# A minibinder against a DUF1643 protein

The target is a DUF1643 domain-containing protein from Bacillales, possibly one domain of it: MFDSSSELDCKYRYLLKCDWDISLPKVTFVMLNPSVADTNICDPTLSRCINYAKKWGYGGINAVNLFAYISTDPKQLKKKTDPVGKLNDKYIIEAVEDSKLVVFAWGTEYGKLNNRNRKVVALLKTYKPHCLKKTKDGDPSHPLYLSKDLTPISY

The starting binder is an 88-residue miniprotein: MSEAARRARERIRANPEAYRELMRRLARGLFPDYEVDVFVDESPDRPPSLEAVIHPSSPDASAEEARELLDFLEAGGVEWVMAPSAAR

Predicted starting complex, target first:
């Protein structure tokens, strides 16, 4: 089941849910920003997150983002006046409160924009966030192109 | 817009990082039951602004004390988000 939000000009998507076993807890993934392809079940990033969550014994995912602005090209985030979106923090909080595990996965280049990565780390620190892998600079790696057999590590 | 908020905007515009640090130190000193982190928000298209992320440091922190902290931040021109507890 997909649950997303859109605004008048289709600029933002705050939350995407995918559930396959409502009796099991959920994982929230915090990524960089939604792309047009994220609503497609063939989306490689969404598929990877779902497969991780299934392997870890979870029954669903909540996909949220540092920036809710929809773009296939993350360079557009720098040009947008409000790439975060006014409702994004509320949807992030809703997602993590609905979850037993929080996984950061926004990658290396664009999360630093306007201190957004630091704000979300501060916002969610009591949820003891995890990641799949840390980069040298301390960023949580994007899920694509990582081993399919990773387990979450503390972030 | 209040006079205090207008003056705060002028101080933020003049030196956003110095004012960010001042507000962080004052908030933590005046309200030690709260962990307050303050961030500068900048865009080439807009004047800089400040936003605080707030965690209670103690389970005994009260709604009345939270209100006082929020009033202080708002008077200083600082936007805020109260962070959720992971007690669930």
């Amino acid at each position: 089941m997909f649950d997303s939000s859109s605004e008048l000009d289709c600029k933002y998507r705050y939350l995407l849910k995918c559930d396959w076993d409502i009796s099991l807890p959920k994982v929230t993934f915090v990524m960089l920003n939604p792309s047009v392809a994220d609503t497609n079940i063939c989306d490689p990033t969404l598929s990877r997150c779902i497969n991780y969550a299934k392997k870890w014994g979870y029954g669903g995912i909540n996909a949220v983002n540092l920036f809710a602005y929809i773009s296939t090209d993350p360079k557009q985030l720098k040009k947008k006046t409000d790439p975060v979106g006014k409702l994004n923090d509320k949807y992030i909080i809703e997602a993590v409160e609905d979850s037993k595990l929080v996984v950061f996965a926004w990658g290396t280049e664009y999360g630093k924009l306007n201190n957004r990565n630091r704000k979300v780390v501060a916002l969610l620190k009591t949820y003891k966030p995890h990641c799949l892998k840390k980069t040298k600079d301390g960023d949580p790696s994007h899920p694509l192109y990582l081993s399919k057999d990773l387990t979450p590590i503390s972030y | 817009m209040s006079e205090a908020a207008r003056r705060a905007r002028e101080r933020i515009r003049a030196n956003p990082e110095a004012y960010r640090e001042l507000m962080r130190r004052l908030a933590r000193g005046l309200f030690p039951d709260y962990e307050v982190d303050v961030f500068v928000d900048e865009s080439p298209d807009r004047p800089p602004s400040l936003e605080a992320v707030i965690h209670p440091s103690s389970p005994d922190a009260s709604a009345e004390e939270a209100r006082e902290l929020l009033d202080f931040l708002e008077a200083g021109g600082v936007e805020w988000v109260m962070a959720p507890s992971a007690a669930r």

The site centres on a target helix bearing Arg118, Lys119, Ala122, Leu123, Lys125, Thr126 and Tyr127. Nearby lie the target's Asp89 and Ile93, and loops carrying Thr81, Asn114 and Asn115. The binder lays its strands against this surface and extends its C-terminal tail to the helix's end.

The structures here are computed, so every effect on binding is a prediction, not a measurement. Each round mutates the incumbent, the best design so far, and is judged against it.

## The strands and the tail

Is predicted binding preserved with Phe39Tyr, Glu42Lys, Val81Ile and Arg88Ser? No, it is reduced, and the starting design stays. The binder's Phe39, on its first strand, rests against the target's Arg118, Lys119 and Ala122, where the hydrocarbon stems of the basic residues can cushion a ring. Glu42 makes a backbone hydrogen bond to target Asn114, Val81 grazes target Leu123, and Arg88 has no lasting contact. The variant cannot be placed reliably. A new lysine near a basic helix may be unwelcome, but the mutations cannot be judged separately.

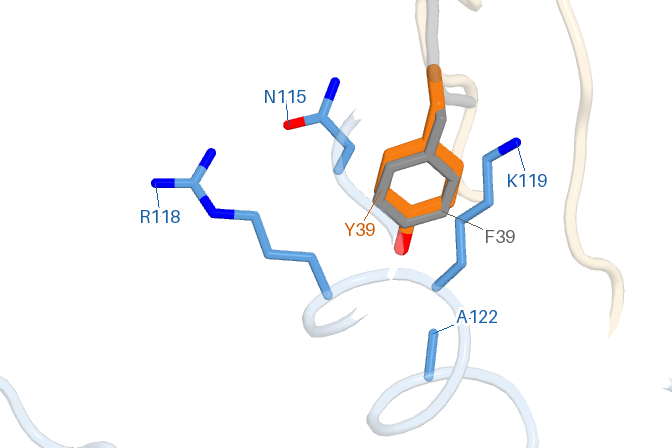
Phe39Tyr, overlaid on the earlier pose beside target Asn115, Arg118, Lys119 and Ala122, with the old side chain gray, the new one orange and the target's residues blue. Throughout, dashed lines are the polar contacts of just the one model drawn; the description keeps to bonds found in a majority of the models.

How would you describe the impact of Val53Phe and Ala86Tyr on binding? Negative, the prediction says. The binder's Val53, on the second strand, sits against target Ala122, while Ala86 in the tail nestles against target Thr126 and Tyr127 and bonds to Thr126 through its backbone. With both enlarged, no convincing complex emerges, perhaps because these close fits leave little room for rings.

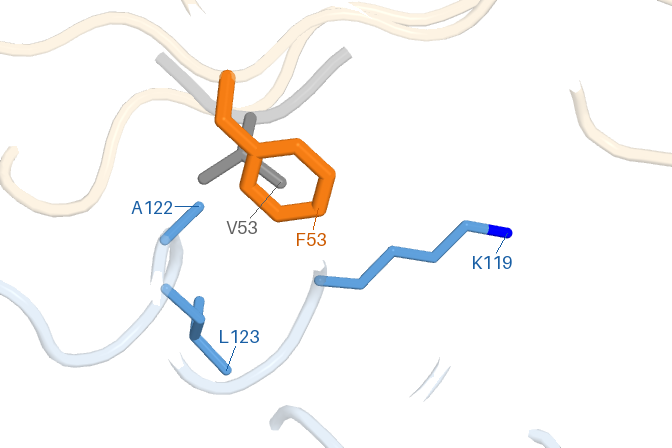
Val53Phe near target Lys119, Ala122 and Leu123.

Is the combination of Phe39Leu, Glu42Phe, Ala83Leu and Ala86Asp expected to enhance or reduce affinity? To reduce it. The binder trades its flat ring at 39 for a branched chain, loses an acid at 42, enlarges the tail alanine that touches target Leu123, and puts a charge beside target Thr126 and Tyr127. Any of these could hurt, and the pose is too uncertain to say which.

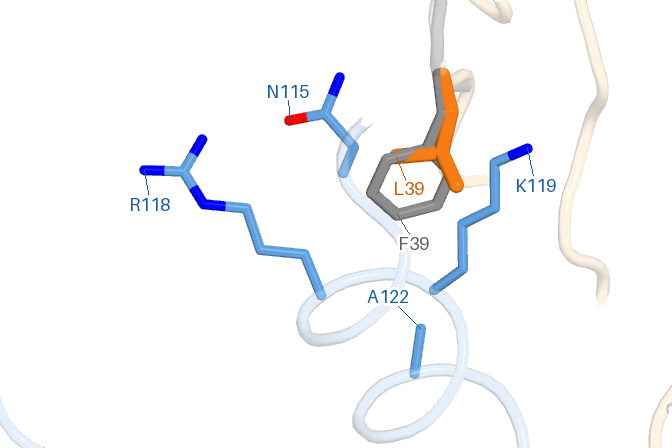
Phe39Leu, overlaid on the earlier pose beside target Asn115, Arg118, Lys119 and Ala122.

## The loop and the third strand

If you tried Asp45Gly and Ala87Pro, what would you anticipate? The prediction is an improvement, and this variant becomes the incumbent. The binder's Asp45, in the loop after the first strand, only brushes target Thr81; Gly45 has no regular contact, and neither does position 87 before or after. The gain appears next door, where the binder's Ser43 now lies against target Thr81 and hydrogen-bonds to its backbone and to Asn114. Glycine's flexibility may let the loop settle, although the proline could contribute. The binder's Ala86 loses its bond to target Thr126.

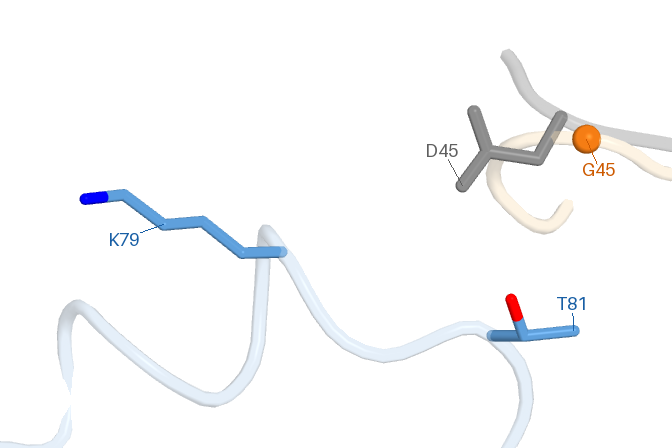
Asp45Gly near target Lys79 and Thr81.

Do Arg13Ala, Asp37Leu, Val40Pro and Val81Ile make the binder stick better? Yes, by a large predicted margin, and all are carried forward. On the third strand, the binder's Val81 leans on target Leu123; isoleucine, a carbon longer, also reaches Asp89 and Ile93, plausibly covering this largely nonpolar patch better. Position 13 stays off the interface. Leu37 gives up a salt bridge to target Lys125 and skims Ala122, while Pro40 gives up a backbone bond to target Asn115.

Elsewhere, the binder's Ala86 regains its bond, Asp41 loses a salt bridge to target Lys119, Ser43 loosens against target Thr81, and Glu51 no longer crowds the like-charged target Asp89. Val81Ile also appeared in the first round, so it guarantees nothing alone.

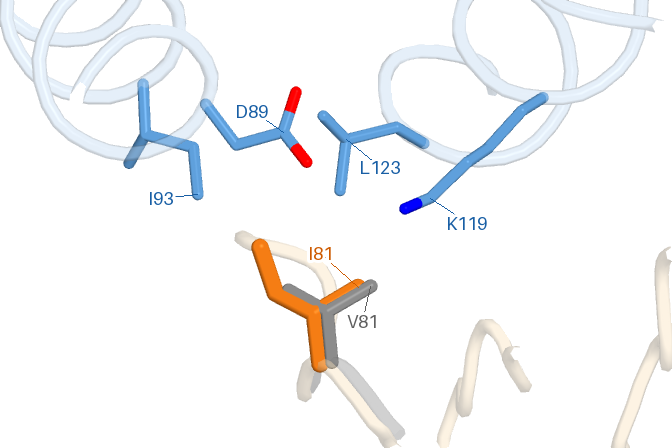
Val81Ile among target Asp89, Ile93, Lys119 and Leu123.

## Along the target helix

Does predicted binding survive His55Tyr and Ala86Ser? No, it falls sharply. The binder's His55, on the second strand, hydrogen-bonds to the backbone of target Ala122 and lies along Lys125. Tyrosine stays against Lys125 but bonds to it instead. Ser86 loses the alanine's hold on target Thr126 and merely grazes Tyr127. The binder's Glu35 also loses its salt bridge to target Lys125, Ile81 leaves target Ile93, Arg46 leaves target Thr81, and Glu51 again nears target Asp89. The whole interface seems to shift, and either mutation could be responsible.

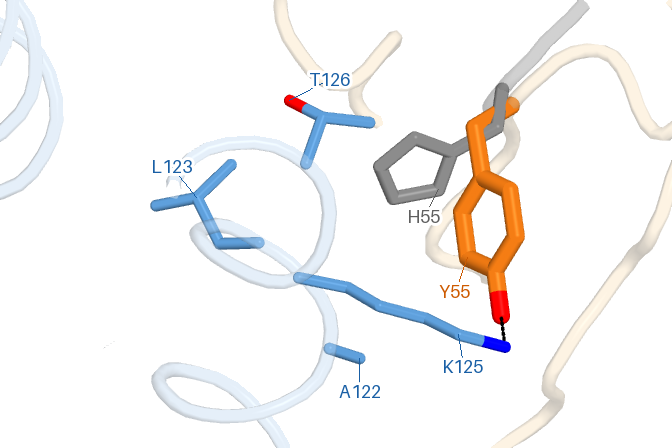
His55Tyr beside target Ala122, Leu123, Lys125 and Thr126.

What impact would Glu35Ile, Ser85Gly, Ala86Pro and Pro87Phe have? Strongly negative, most likely, with no dependable pose in the model. Isoleucine cannot keep the binder's Glu35 salt bridge to target Lys125. In the tail, Ser85 and Ala86 bond through their backbones to target Tyr127 and Thr126, and Pro87 brushes Tyr127. Glycine loosens a backbone and proline constrains it, so the tail may lose the shape those bonds need.

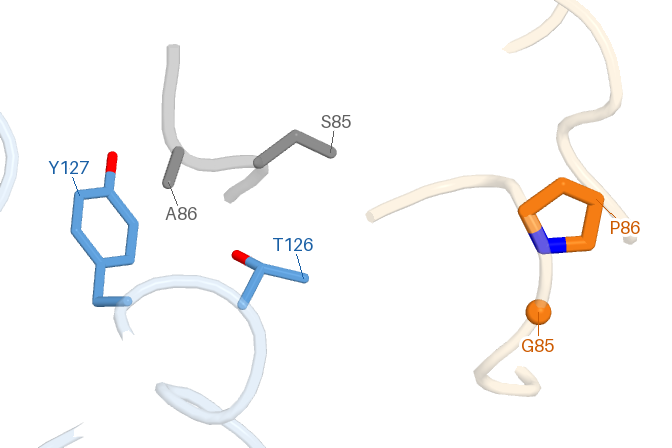
Ala86Pro and Ser85Gly, overlaid on the earlier pose beside target Thr126 and Tyr127.

Should Phe39His with Arg46Glu raise or lower affinity? It is expected to lower it greatly, and the complex becomes uncertain. Histidine offers a smaller, more polar ring to the target's Arg118, Lys119 and Ala122, which may prefer a nonpolar partner. The binder's Arg46, however, rests on target Thr81, and reversing its charge could matter too.

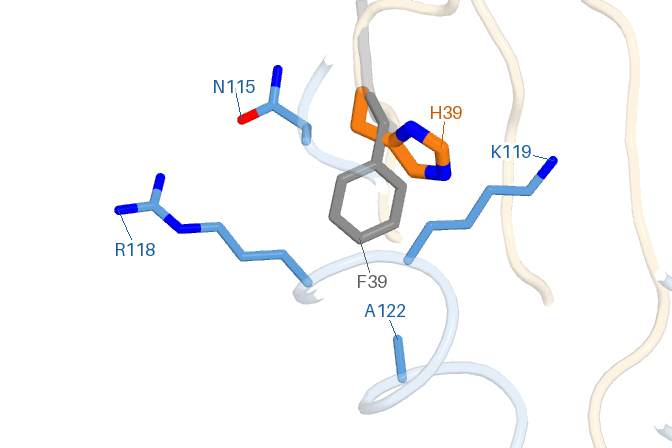
Phe39His, overlaid on the earlier pose beside target Asn115, Arg118, Lys119 and Ala122.

What would you anticipate from Glu42Lys, Ile81Thr and Ala83Val? A steep predicted decline, without a trustworthy pose. The binder's Ile81 spans target Asp89, Ile93 and Leu123, and threonine is shorter and more polar. Valine adds bulk where Ala83 already meets target Leu123, and Lys42 reverses a charge beside target Asn114. A poorer fit around Leu123 is one reasonable inference.

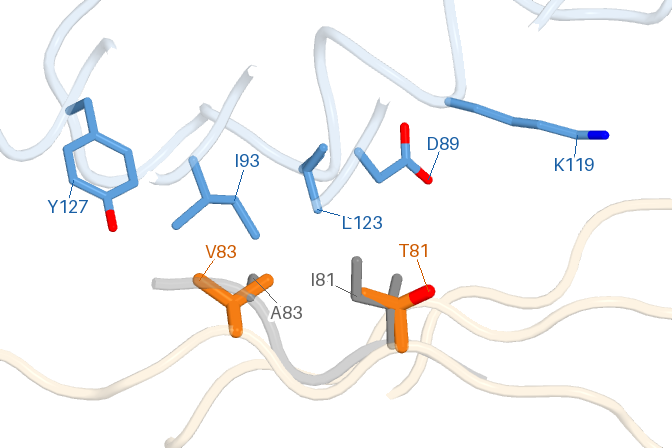
Ile81Thr and Ala83Val near target Asp89, Ile93, Lys119, Leu123 and Tyr127.

## The polar contacts and their neighbours

Do Ser43Asp and Glu51Val help the binder stick? No, predicted binding is much worse, and no clear arrangement remains. The binder's Ser43 bonds to target Asn114 and the Thr81 backbone; aspartate, unlike serine, cannot normally donate a side-chain hydrogen bond. Valine removes the binder's Glu51 salt bridge to target Lys119. Either loss could contribute.

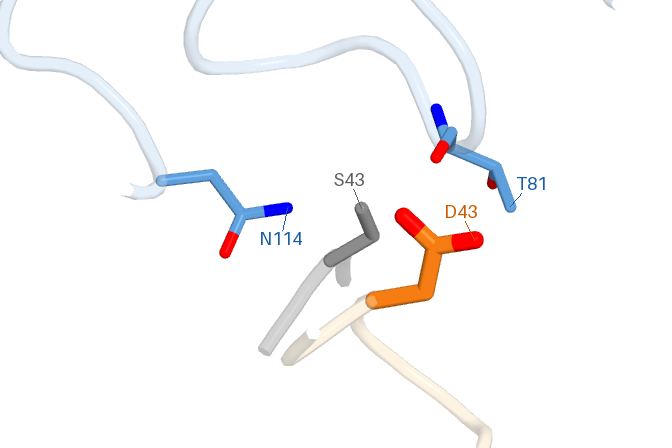
Ser43Asp beside target Thr81 and Asn114.

Is binding preserved with Asp41Thr, Glu42His and Val53Asp? No, it is predicted to drop a long way, and the pose is unresolved. The binder's Asp41 and the Glu42 backbone both bond to target Asn114, while Val53 covers target Ala122 and Leu123. Burying an aspartate against those nonpolar residues is probably costly, though the changes near Asn114 may share the blame.

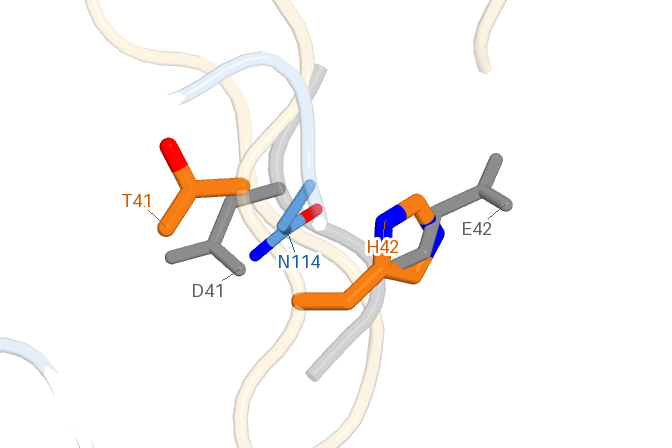
Glu42His and Asp41Thr, overlaid on the earlier pose beside target Asn114.

How would you describe the effect of Ile81His, Pro84Leu and Ser85Phe? Very negative in the model, which finds no settled complex. The binder's Pro84 fits against target Ile93, Leu123 and Tyr127, with a backbone bond to Thr126. Leucine keeps the nonpolar character but lacks the rigid ring. With a polar histidine at 81 and a bulky ring at 85 as well, the tail may no longer seat.

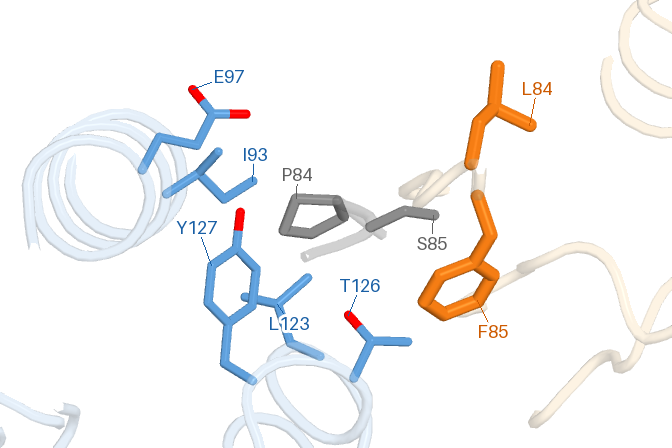
Pro84Leu and Ser85Phe, overlaid on the earlier pose near target Ile93, Glu97, Leu123, Thr126 and Tyr127.

Are Phe39Asp, Ser43Thr, Ala86Ile and Pro87Tyr expected to enhance affinity or reduce it? To reduce it severely. An acid at binder position 39 might seem to suit target Arg118 and Lys119, but it sacrifices the ring's broad contact. The other mutations add bulk beside target Thr81, Thr126 and Tyr127. With no credible pose, their shares remain unknown.

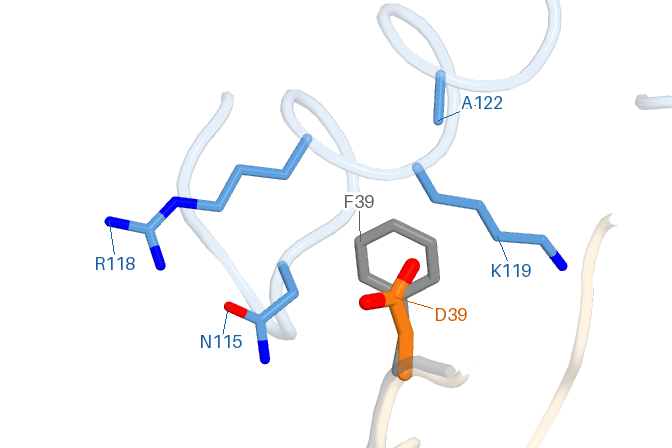
Phe39Asp, overlaid on the earlier pose beside target Asn115, Arg118, Lys119 and Ala122.

## The second strand, the binder's helices and the tail

What would you expect from His55Asn and Ser57Ala? A predicted improvement, which makes this the incumbent. The binder's Asn55 keeps the hydrogen bond to the target's Ala122 backbone but no longer leans on Lys125. Tyrosine did the reverse, suggesting that the bond matters more than the packing, although neither was tried alone. Position 57 has no persistent contact either way, and the gain comes despite the binder's Glu51 approaching target Asp89 again.

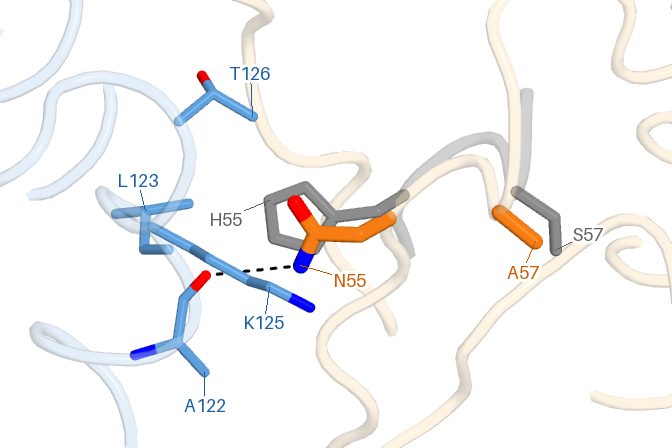
His55Asn and Ser57Ala, with target Ala122, Leu123, Lys125 and Thr126.

Do Arg28Ala, Gly29Ala and Leu70Glu make the binder stick better? Yes, predicted binding improves, and they are kept. These residues lie in the binder's second and third helices and make no sustained target contact before or after, so contacts do not explain the result. Alanine favors helices more than glycine does, and may steady the fold.

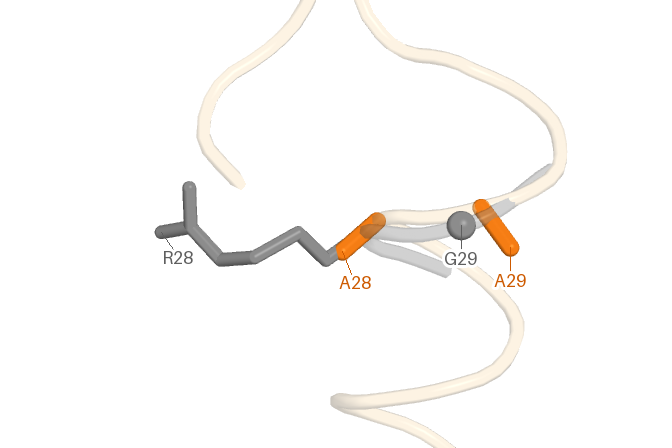
Arg28Ala and Gly29Ala, with no target residue near enough to draw.

Is predicted binding preserved with Pro84Ser and Ala86Asp? No, it is greatly reduced. The binder's Ser84 only grazes target Ile93 and Tyr127, losing the proline's contact with Leu123 and its bond to Thr126. Asp86 abandons the alanine's hold on target Thr126 and Tyr127. This patch appears to prefer compact nonpolar side chains.

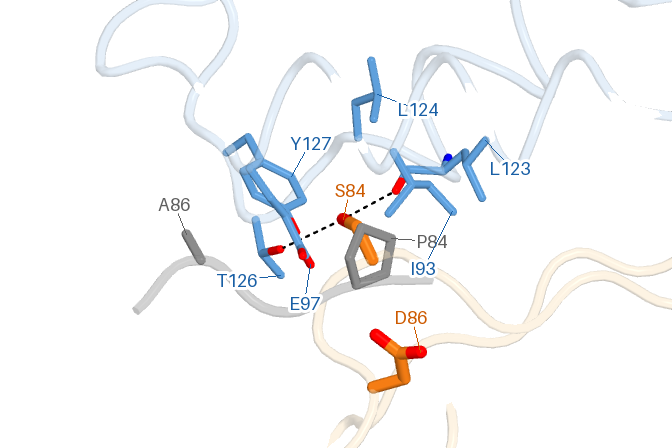
Pro84Ser and Ala86Asp near target Ile93, Glu97, Leu123, Leu124, Thr126 and Tyr127.

## The whole interface

The best design carries Arg13Ala, Arg28Ala, Gly29Ala, Asp37Leu, Val40Pro, Asp45Gly, His55Asn, Ser57Ala, Leu70Glu, Val81Ile and Ala87Pro. It is predicted to bind far better than the start, with a confidently modelled interface.

Its sequence is: MSEAARRARERIAANPEAYRELMRRLAAALFPDYEVLVFPDESPGRPPSLEAVINPASPDASAEEARELEDFLEAGGVEWIMAPSAPR

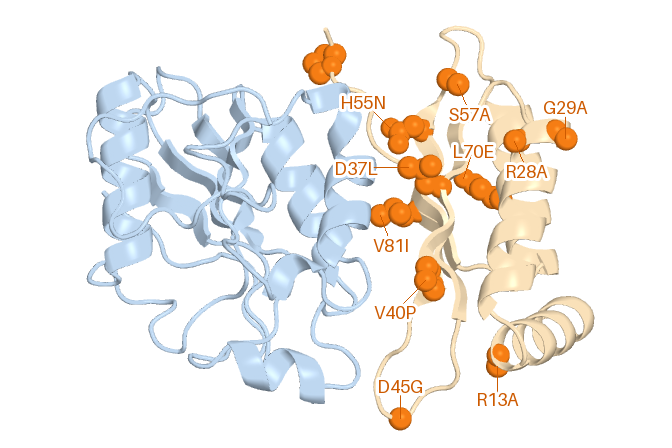
The final complex, with the target pale blue, the binder pale orange and side chains that differ from the start as orange spheres.

What does this target want? Since mutations always came in groups, preferences at single positions are inferences. The predictions favor nonpolar cover along the target helix: the binder's Phe39 against Arg118 and Lys119, Val53 against Ala122, and Ile81 and Ala83 against Leu123. They favor a compact tail, with Pro84 and Ala86 fitting against target Tyr127 and bonding to Thr126.

Around that core, the favored binder keeps acids at 35 and 51 for target Lys125 and Lys119, and a modest polar side chain at 55 for the target's Ala122 backbone. Its Asp41, Glu42 and Ser43 hydrogen-bond to target Asn114, with Ser43 and Pro44 also holding target Thr81. The predictions argue against replacing Phe39 or Pro84, putting polar groups at 53 or 81, and enlarging the alanines at 83 and 86.